Biochemist: This site on the putative damage-inducible protein DinB from Rhodobacterales mixes greasy side chains, acidic groups and exposed loop backbone. How does one nanobody satisfy all three?

The target is: MITGAYAREMARYSRWENSQLKGFLKALPDEELTRNQGAFFGSIMGTANHLLWGDWIWISRFDKGPGPGGGIPESVSICAGLSDWLSLRDTIDDRITRWSETLGDDELTGPFSWYSAAKEEEVTKPYAQCIIHMFNHQTHHRGQLHQMLTEAGSDAPVSDLVFLPEDF

The starting binder is: QVKLQESGGGLVQPGGSLRLSCASSVPISSFFKMGWYRQAPGKQRELVAGIYKYGLTIYADSVKGRFTISRDDAKNTVFLQMNSLTTEDTAVYYCNARVLFRGGAENYWGQGTQVTVSS

Computed backbone of the complex, before any changes:
């Protein structure tokens, strides 16, 4: 379904997107970051928190490292403000990068199991599907953030993967 | 009622070290995150280091490699080991604890402890 090279490319793309997003978030006043725009997760900060939480919970499953705990309702509040979000975003991006660099093609044909707090049971799915899901989840919420940044009068990240710089 | 008490601040020469402690009146295992923030004169309060319930740590870029956050759940205490201090590290350092609940969060703050790096 996918290769280790696919995962490495998507990790690079994720870093590129997050690098741009950091710049646009820094340029907004705190009141714009927290204003309820009526989105599914309310505000830019709530949506950015949830995006980060999603990456954090999935990488914790993949690399067996520390996870966030809690569930989707708590996700919007994991960072109190932008400085926390920036530092946590960098830490999680580093974990995703390191994980992608050690990922071999042979393990991508097999199952992956984790305990789902939402379902209160162990869940097993194709490993490749879980990896695709993490990156697809990012794209979904980056789409929301793009719209919210535009509504706030900001520019938004270039999302076209084909323009990913070679040095990311 | 959650109370946080910082200790260990003071005057130190450049290149020196300090160890800050933050004691909690309740088990720190109940917090989503504990952390250290600092505020220099004329600046906004900023993150220094954080430690999450399950052990993940984060650091501001300005302190990576020099500062280490750690926790001792048995003592209900979080520590900040600060090495290779410079005058830019002079600030009031605040302990923070964060609890998450559905759709929101609660933050608890200590009173702060002064760290002064000066010849």
């Amino acid at each position: 379904m996918i290769t280790g090279a696919y995962a490495r490319e998507m990790a690079r793309y994720s870093r590129w997107e997050n690098s741009q997003l950091k710049g646009f978030l820094k340029a907004l006043p705190d009141e714009e970051l927290t204003r309820n725009q009526g989105a599914f997760f309310g505000s830019i900060m709530g949506t950015a928190n949830h995006l980060l939480w999603g990456d954090w919970i999935w990488i914790s499953r993949f690399d067996k490292g520390p996870g966030p705990g809690g569930g989707i309702p708590e996700s919007v509040s994991i960072c109190a403000g932008l400085s926390d979000w920036l530092s946590l975003r960098d830490t999680i991006d580093d974990r995703i990068t390191r994980w992608s660099e050690t990922l071999g093609d042979d393990e991508l044909t097999g199952p992956f199991s984790w305990y789902s707090a939402a379902k209160e049971e162990e869940v097993t799915k194709p490993y490749a599907q879980c990896i695709i899901h993490m990156f697809n989840h990012q794209t979904h919420h980056r789409g929301q953030l793009h719209q919210m940044l535009t509504e706030a009068g900001s520019d938004a990240p270039v999302s076209d993967l084909v323009f990913l710089p070679e040095d990311f | 009622q959650v109370k946080l008490q910082e200790s260990g601040g003071g005057l130190v020469q450049p290149g020196g070290s300090l160890r800050l402690s933050c004691a909690s009146s309740v088990p720190i295992s109940s917090f989503f995150k504990m952390g250290w923030y600092r505020q220099a004169p004329g600046k906004q309060r900023e993150l220094v280091a954080g430690i999450y319930k399950y052990g993940l740590t984060i650091y501001a870029d300005s302190v990576k490699g020099r500062f280490t956050i750690s926790r001792d759940d048995a003592k209900n205490t979080v520590f900040l080991q600060m090495n290779s201090l410079t005058t830019e590290d002079t600030a009031v350092y605040y302990c923070n604890a964060r609890v998450l609940f559905r759709g929101g969060a609660e933050n608890y703050w200590g009173q702060g402890t002064q760290v002064t790096v000066s010849s």

Structural biologist: The structures and outcomes here all come from computer prediction, with nothing measured at the bench. Numbering is sequential along each chain, not an antibody scheme. Substituted residues are always the binder's, and their partners the target's. Each candidate faces the reference, the best design so far.

Biochemist: What about tyrosine 52 to lysine and tyrosine 54 to tryptophan, in CDR2?

Structural biologist: Tyr52 rests against target Trp56 and Leu88, while Tyr54 grazes the Pro66–Gly69 loop. Computed binding goes down sharply, and no reliable arrangement emerges. Burying a charge among hydrophobic residues may be costly.

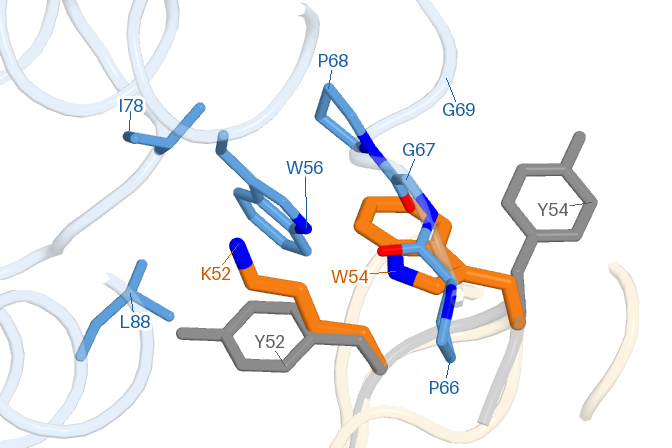
Lys52 and Trp54 overlaid on the earlier pose near target Trp56 and Leu88, with old side chains gray, new ones orange and target residues blue. These views use one predicted model apiece and draw its polar contacts as dashes; only those that persist from model to model count as bonds in the text.

Biochemist: Tyrosine 52 to phenylalanine, with threonine 57 to glutamate?

Structural biologist: Tyr52 meets Trp56 and Leu88; Thr57 brushes Thr91. Predicted affinity rises, making this the reference. The partners stay the same, so contacts don't explain the gain.

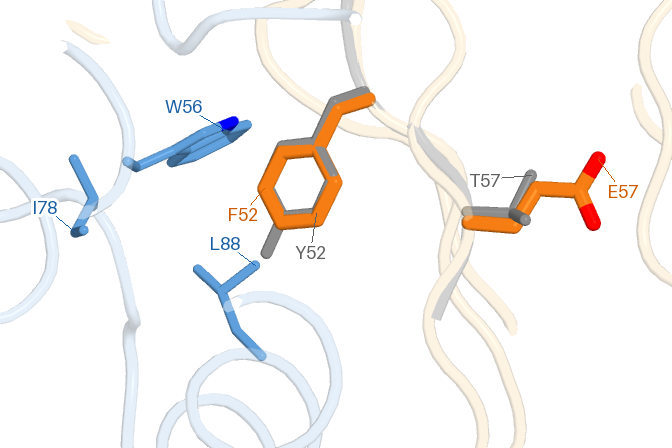
Phe52 and Glu57 with target Trp56, Ile78 and Leu88.

Biochemist: In CDR3, leucine 100 to histidine and arginine 102 to asparagine?

Structural biologist: Leu100 lies against Glu74, Ser77 and Ile78; Arg102 skims Glu74. The pair is computed to be strongly unfavorable. His100 hydrogen-bonds to Ser77 but leaves Ile78, and Asn102 disengages. Polar bonds may not compensate for lost hydrophobic packing.

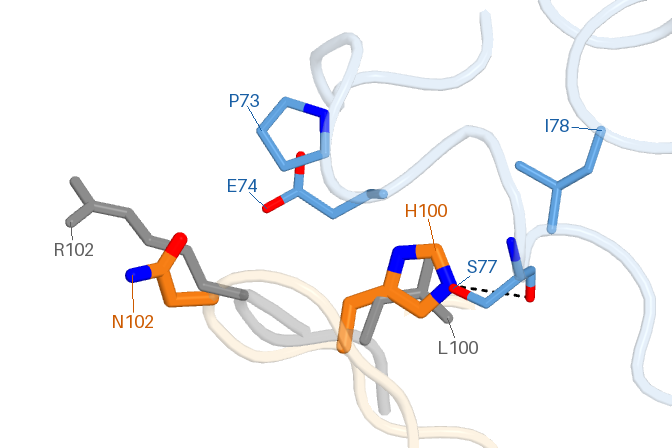
His100 and Asn102 with target Glu74, Ser77 and Ile78.

Biochemist: Phenylalanine 52 back to tyrosine, plus tyrosine 59 to phenylalanine?

Structural biologist: Phe52 contacts Trp56 and Leu88; Tyr59's backbone hydrogen-bonds to Ser87. Computed binding is essentially unchanged, and the reference stays. Those contacts persist, suggesting neither hydroxyl matters much.

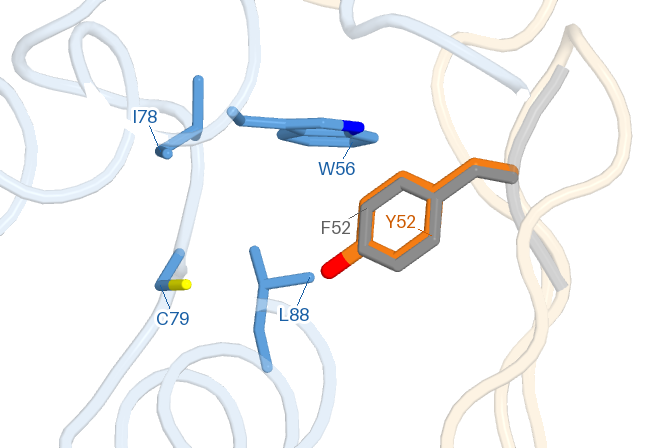
Tyr52 with target Trp56 and Leu88.

Biochemist: Tyrosine 54 to leucine and arginine 98 to tyrosine?

Structural biologist: Tyr54 leans on Gly69; Arg98, in CDR3, bonds to Ser77's backbone and touches Ala80. Computed binding goes up, and both carry forward. Tyr98 keeps arginine's contacts, while Leu54 merely grazes the loop, leaving the cause unclear.

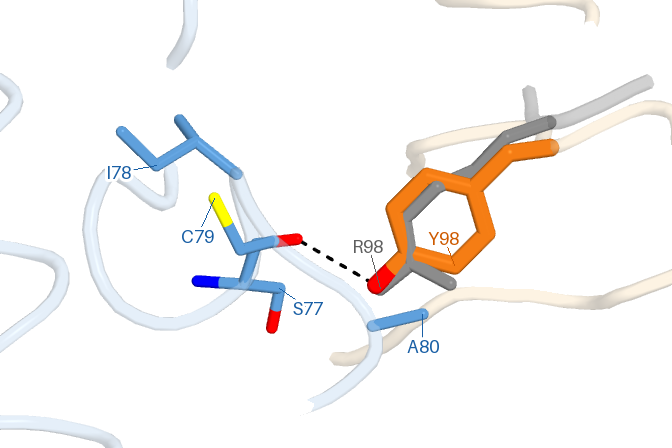
Tyr98 with target Ser77 and Ala80.

Biochemist: Phenylalanine 52 to tryptophan and phenylalanine 101 to methionine?

Structural biologist: Phe52 covers Trp56 and Leu88; Phe101, in CDR3, brushes Glu74. Predicted affinity falls steeply. Trp52 adds Ile78, but binder Phe32 loses Trp56, binder Leu56 loses Thr91, and Met101 has no lasting partner. The larger ring probably displaces its neighbors.

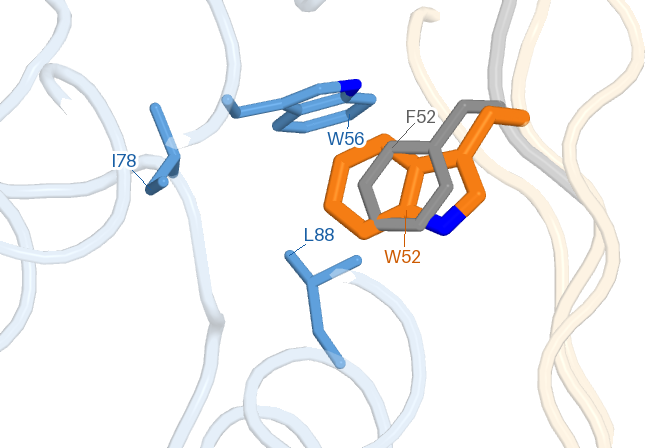
Trp52 with target Trp56, Ile78 and Leu88.

Biochemist: Glutamate 57 to arginine, isoleucine 58 to threonine and asparagine 107 to serine?

Structural biologist: Ile58, in CDR2, sits on helical Ser87 and Leu88; Glu57 grazes Thr91, and Asn107 grazes Ala80. Computed binding goes far down. Thr58 adds Thr91, but Ser107 detaches and binder Leu47 loses Asp84. Threonine may be too polar here, though the charge reversal could also matter.

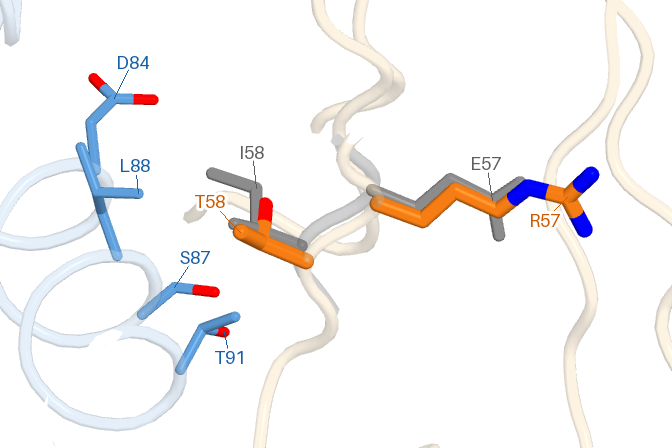
Thr58 and Arg57 with target Ser87, Leu88 and Thr91.

Biochemist: Phenylalanine 32 to tyrosine, methionine 34 to valine and alanine 105 to glycine?

Structural biologist: In CDR1, Phe32 touches Trp56 and Ile78, while Met34 lacks a steady partner; CDR3's Ala105 skims Ser77. The set is computed to be favorable and becomes the reference. Tyr32 keeps Ile78 and trades Trp56 for a hydrogen bond to Pro68's backbone. Binder Gly103 and Gly104 gain backbone bonds to Pro73 and Ser77. Both the hydroxyl and a more flexible CDR3 plausibly help.

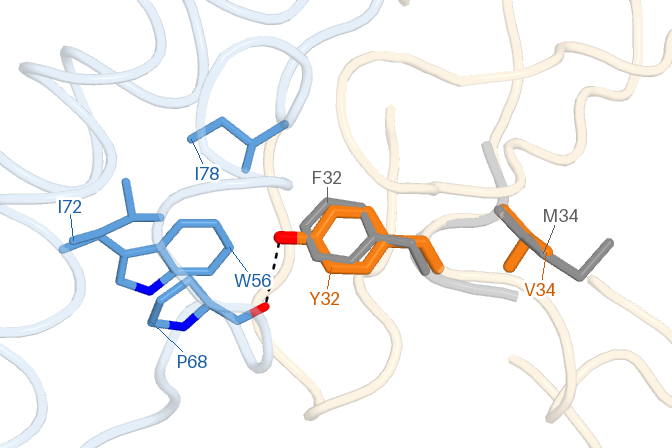
Tyr32 and Val34 with target Trp56, Pro68 and Ile78.

Biochemist: Tyrosine 98 to serine and arginine 102 to lysine?

Structural biologist: Tyr98 engages Ser77 and Ala80; Arg102 rests on Pro73. Predicted affinity falls. Lys102 retains Pro73, but Ser98 loses both partners, probably being too short.

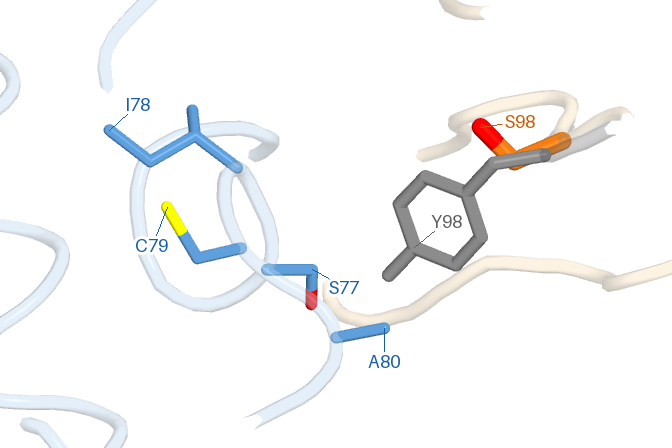
Ser98 with target Ser77 and Ala80.

Biochemist: Leucine 56 to glycine, tyrosine 98 to phenylalanine and phenylalanine 101 to tryptophan?

Structural biologist: Binder Leu56 presses on target Trp56 and Thr91, Tyr98 bonds to Ser77, and Phe101 grazes Glu74 and Ser77. This is computed to be highly unfavorable, with no dependable placement. Removing both leucine's bulk and tyrosine's hydroxyl may explain it.

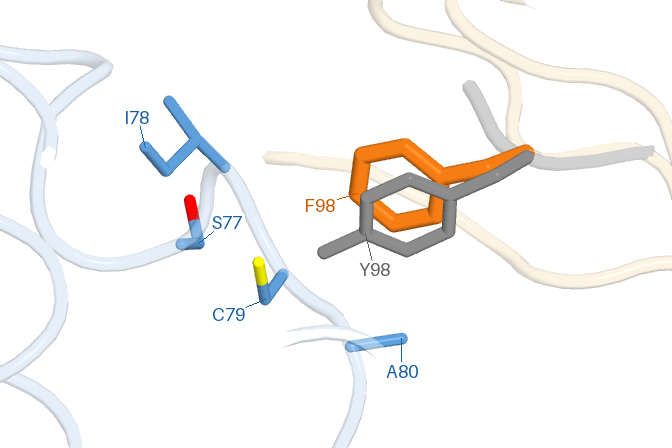
Phe98 overlaid on the earlier pose, with target Ser77 and Ala80.

Biochemist: Isoleucine 58 to leucine and glycine 103 to aspartate?

Structural biologist: Ile58 contacts Ser87 and Leu88; Gly103 pairs backbones with Pro73. Computed binding goes down. Leu58 adds Thr91, but the Pro73 bond disappears, and binder Gly104, Leu100 and Leu47 lose their holds on Ser77, Ile78 and Asp84, respectively. Aspartate may distort the glycine-rich turn.

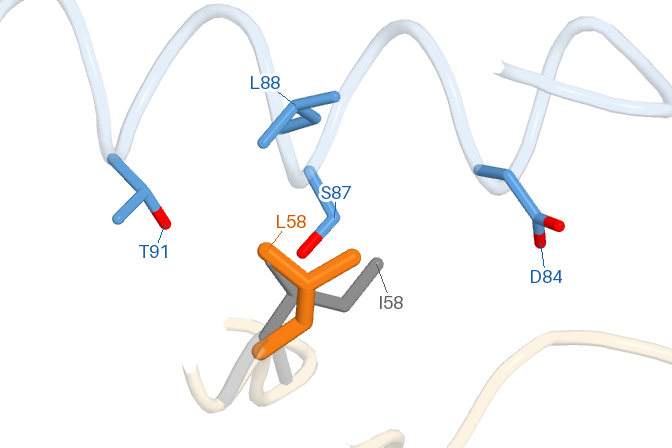
Leu58 with target Ser87, Leu88 and Thr91.

Biochemist: Isoleucine 58 to asparagine, glycine 103 to valine and glycine 104 to histidine?

Structural biologist: Ile58 meets the target helix, and the glycines bond to Pro73 and Ser77. Predicted affinity falls sharply, leaving no trustworthy complex. A crowded turn and a polar residue facing Leu88 are both plausible causes.

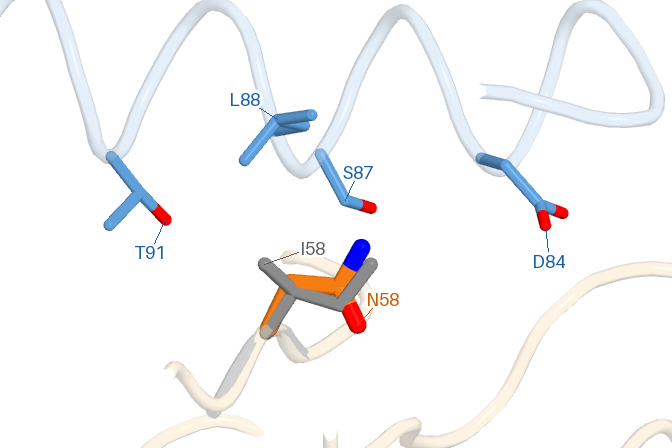
Asn58 overlaid on the earlier pose, with target Ser87 and Leu88.

Biochemist: Phenylalanine 52 to methionine and arginine 102 to asparagine?

Structural biologist: Phe52 spans Trp56 and Leu88; Arg102 touches Pro73. The substitutions are computed to be unfavorable. Met52 loses Leu88, and Asn102 only brushes Pro73 and Glu74, so thinner packing seems responsible.

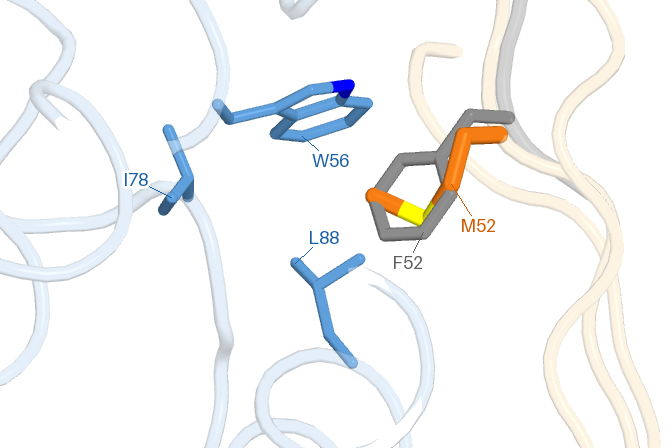
Met52 with target Trp56 and Leu88.

Biochemist: Tyrosine 32 to arginine and phenylalanine 52 to leucine?

Structural biologist: Tyr32 engages Pro68 and Ile78; Phe52 has Trp56 and Leu88. Computed binding goes down steeply. Both replacements keep those partners, and some new contacts form, but binder Tyr37, Leu56 and Ile58 lose packing against Asp84, Thr91 and Ser87. The binder may tilt away from that helix.

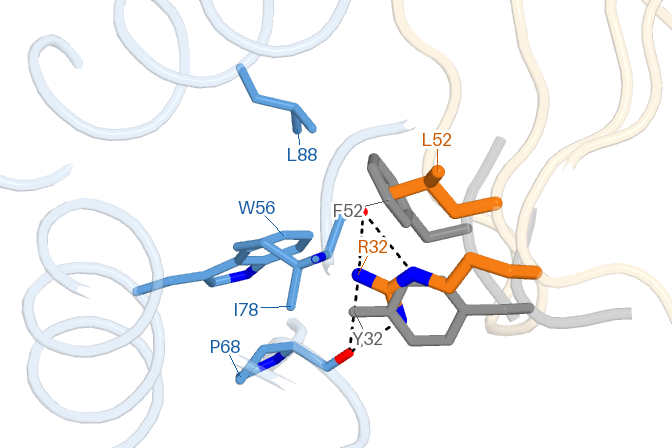
Arg32 and Leu52 with target Trp56, Pro68, Ile78 and Leu88.

Biochemist: Leucine 56 to alanine, leucine 100 to tyrosine and glycine 105 to tyrosine?

Structural biologist: Leu56 contacts target Trp56 and Thr91; Leu100 covers Glu74, Ser77 and Ile78; Gly105 skims Ser77. Predicted affinity falls a long way, and the binder's placement becomes uncertain. Alanine may leave a gap while the tyrosines crowd CDR3.

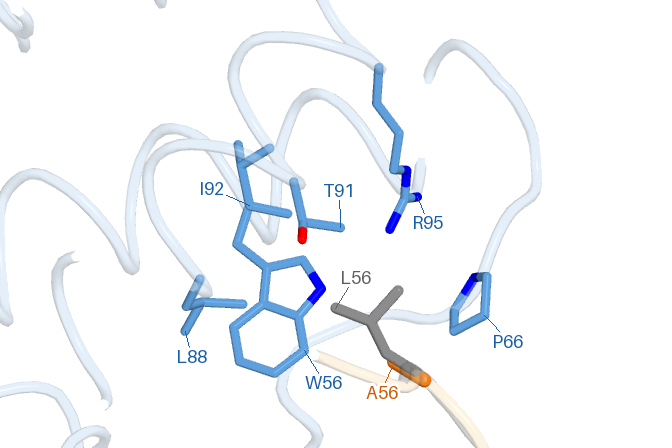
Ala56 overlaid on the earlier pose, with target Trp56 and Thr91.

Biochemist: Tyrosine 98 to arginine, arginine 102 to serine and glycine 105 to alanine?

Structural biologist: Tyr98 holds Ser77 and Ala80, Arg102 meets Pro73, and Gly105 brushes Ser77. Computed binding goes down. Arg98 preserves the contacts, but Ser102 only grazes the target and binder Gly104 loses its Ser77 bond. That bond appeared alongside Gly105, suggesting glycine permits it.

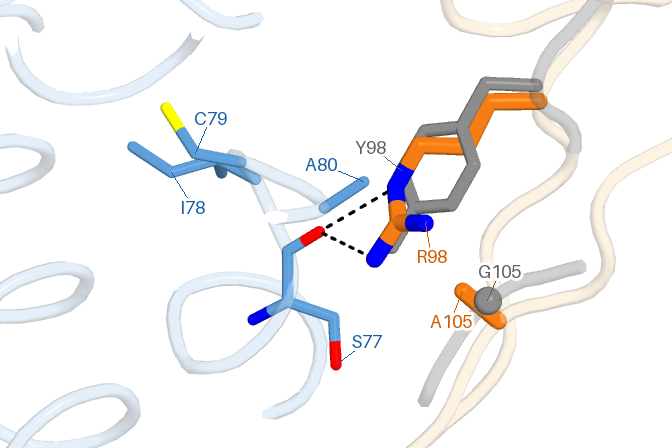
Arg98 and Ala105 with target Ser77 and Ala80.

Biochemist: Glutamate 57 to glutamine, phenylalanine 101 to asparagine and asparagine 107 to glycine?

Structural biologist: All touch lightly: Glu57 at Thr91, Phe101 at Glu74 and Ser77, Asn107 at Ala80. The candidate is computed to be unfavorable. Gly107 disengages, and binder Gly103 and Gly104 lose their bonds, so peripheral residues may support CDR3's shape.

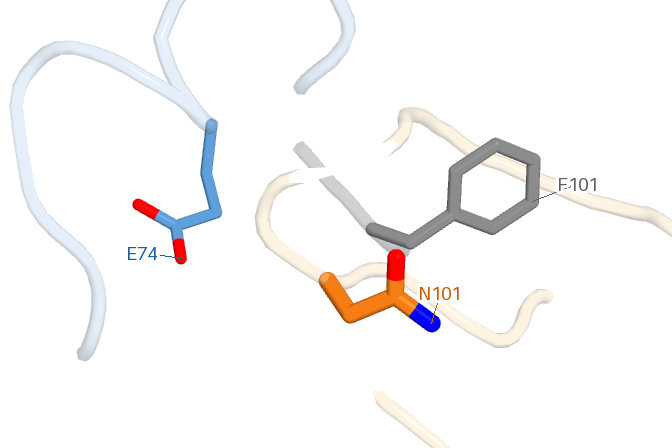
Asn101 with target Glu74.

Biochemist: Leucine 54 to glutamine, tyrosine 98 to serine and phenylalanine 101 to glutamine?

Structural biologist: Leu54 skims Pro66–Gly69, Tyr98 engages Ser77 and Ala80, and Phe101 brushes Glu74 and Ser77. Predicted affinity falls. Gln54 settles on Pro66, and binder Tyr32 switches its bond from Pro68 to Ile78. Ser98 again loses its partners, a likely contributor.

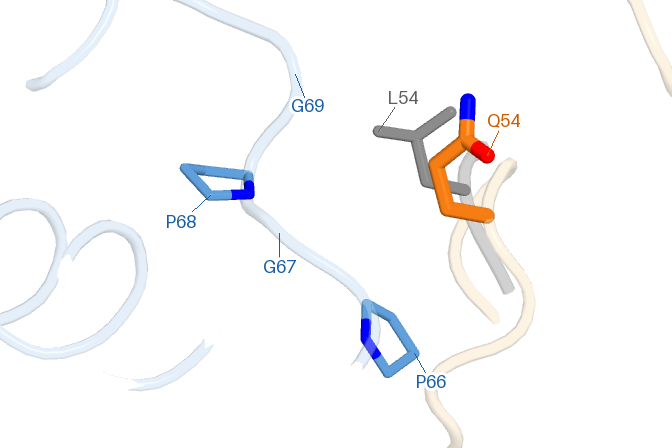
Gln54 with target Pro66 through Gly69.

Biochemist: Which design stands best overall?

Structural biologist: The reference carrying Tyr32, Val34, Phe52, Leu54, Glu57, Tyr98 and Gly105. Its interface is confidently modelled, and its computed binding is far above the start's.

Its sequence is: QVKLQESGGGLVQPGGSLRLSCASSVPISSFYKVGWYRQAPGKQRELVAGIFKLGLEIYADSVKGRFTISRDDAKNTVFLQMNSLTTEDTAVYYCNAYVLFRGGGENYWGQGTQVTVSS

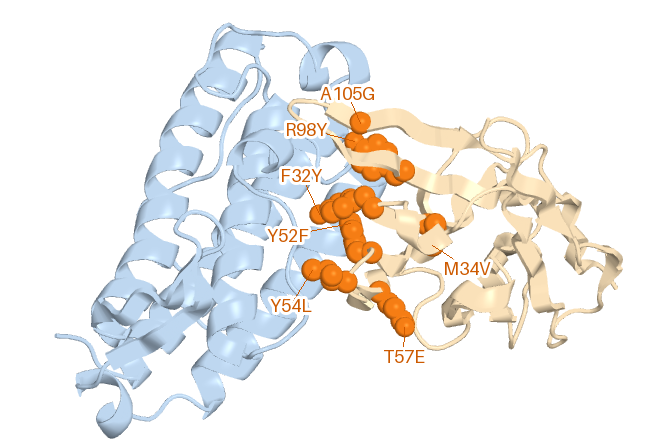
The final complex, with the target pale blue, the binder pale orange and substituted side chains as orange spheres.

Biochemist: So what does this target want?

Structural biologist: Substitutions came in groups, so individual roles are inferred. Around target Trp56 and Leu88, the predictions favor a single aromatic ring at binder position 52, flanked by hydrophobic Leu56 and Ile58. Along the target's loops, they favor side chains long enough to hydrogen-bond to backbone, Tyr32 and Tyr98, with Leu100 against Ile78, a long side chain at 102 against Pro73, and glycines at 103 to 105. Binder Lys33 and Tyr37 give target Asp84 a salt bridge and a hydrogen bond, though neither is varied. The predictions argue against charge, extra bulk or loss of the ring at 52, small residues at 56 or 98, polar ones at 58 or 100, and crowding the glycine turn.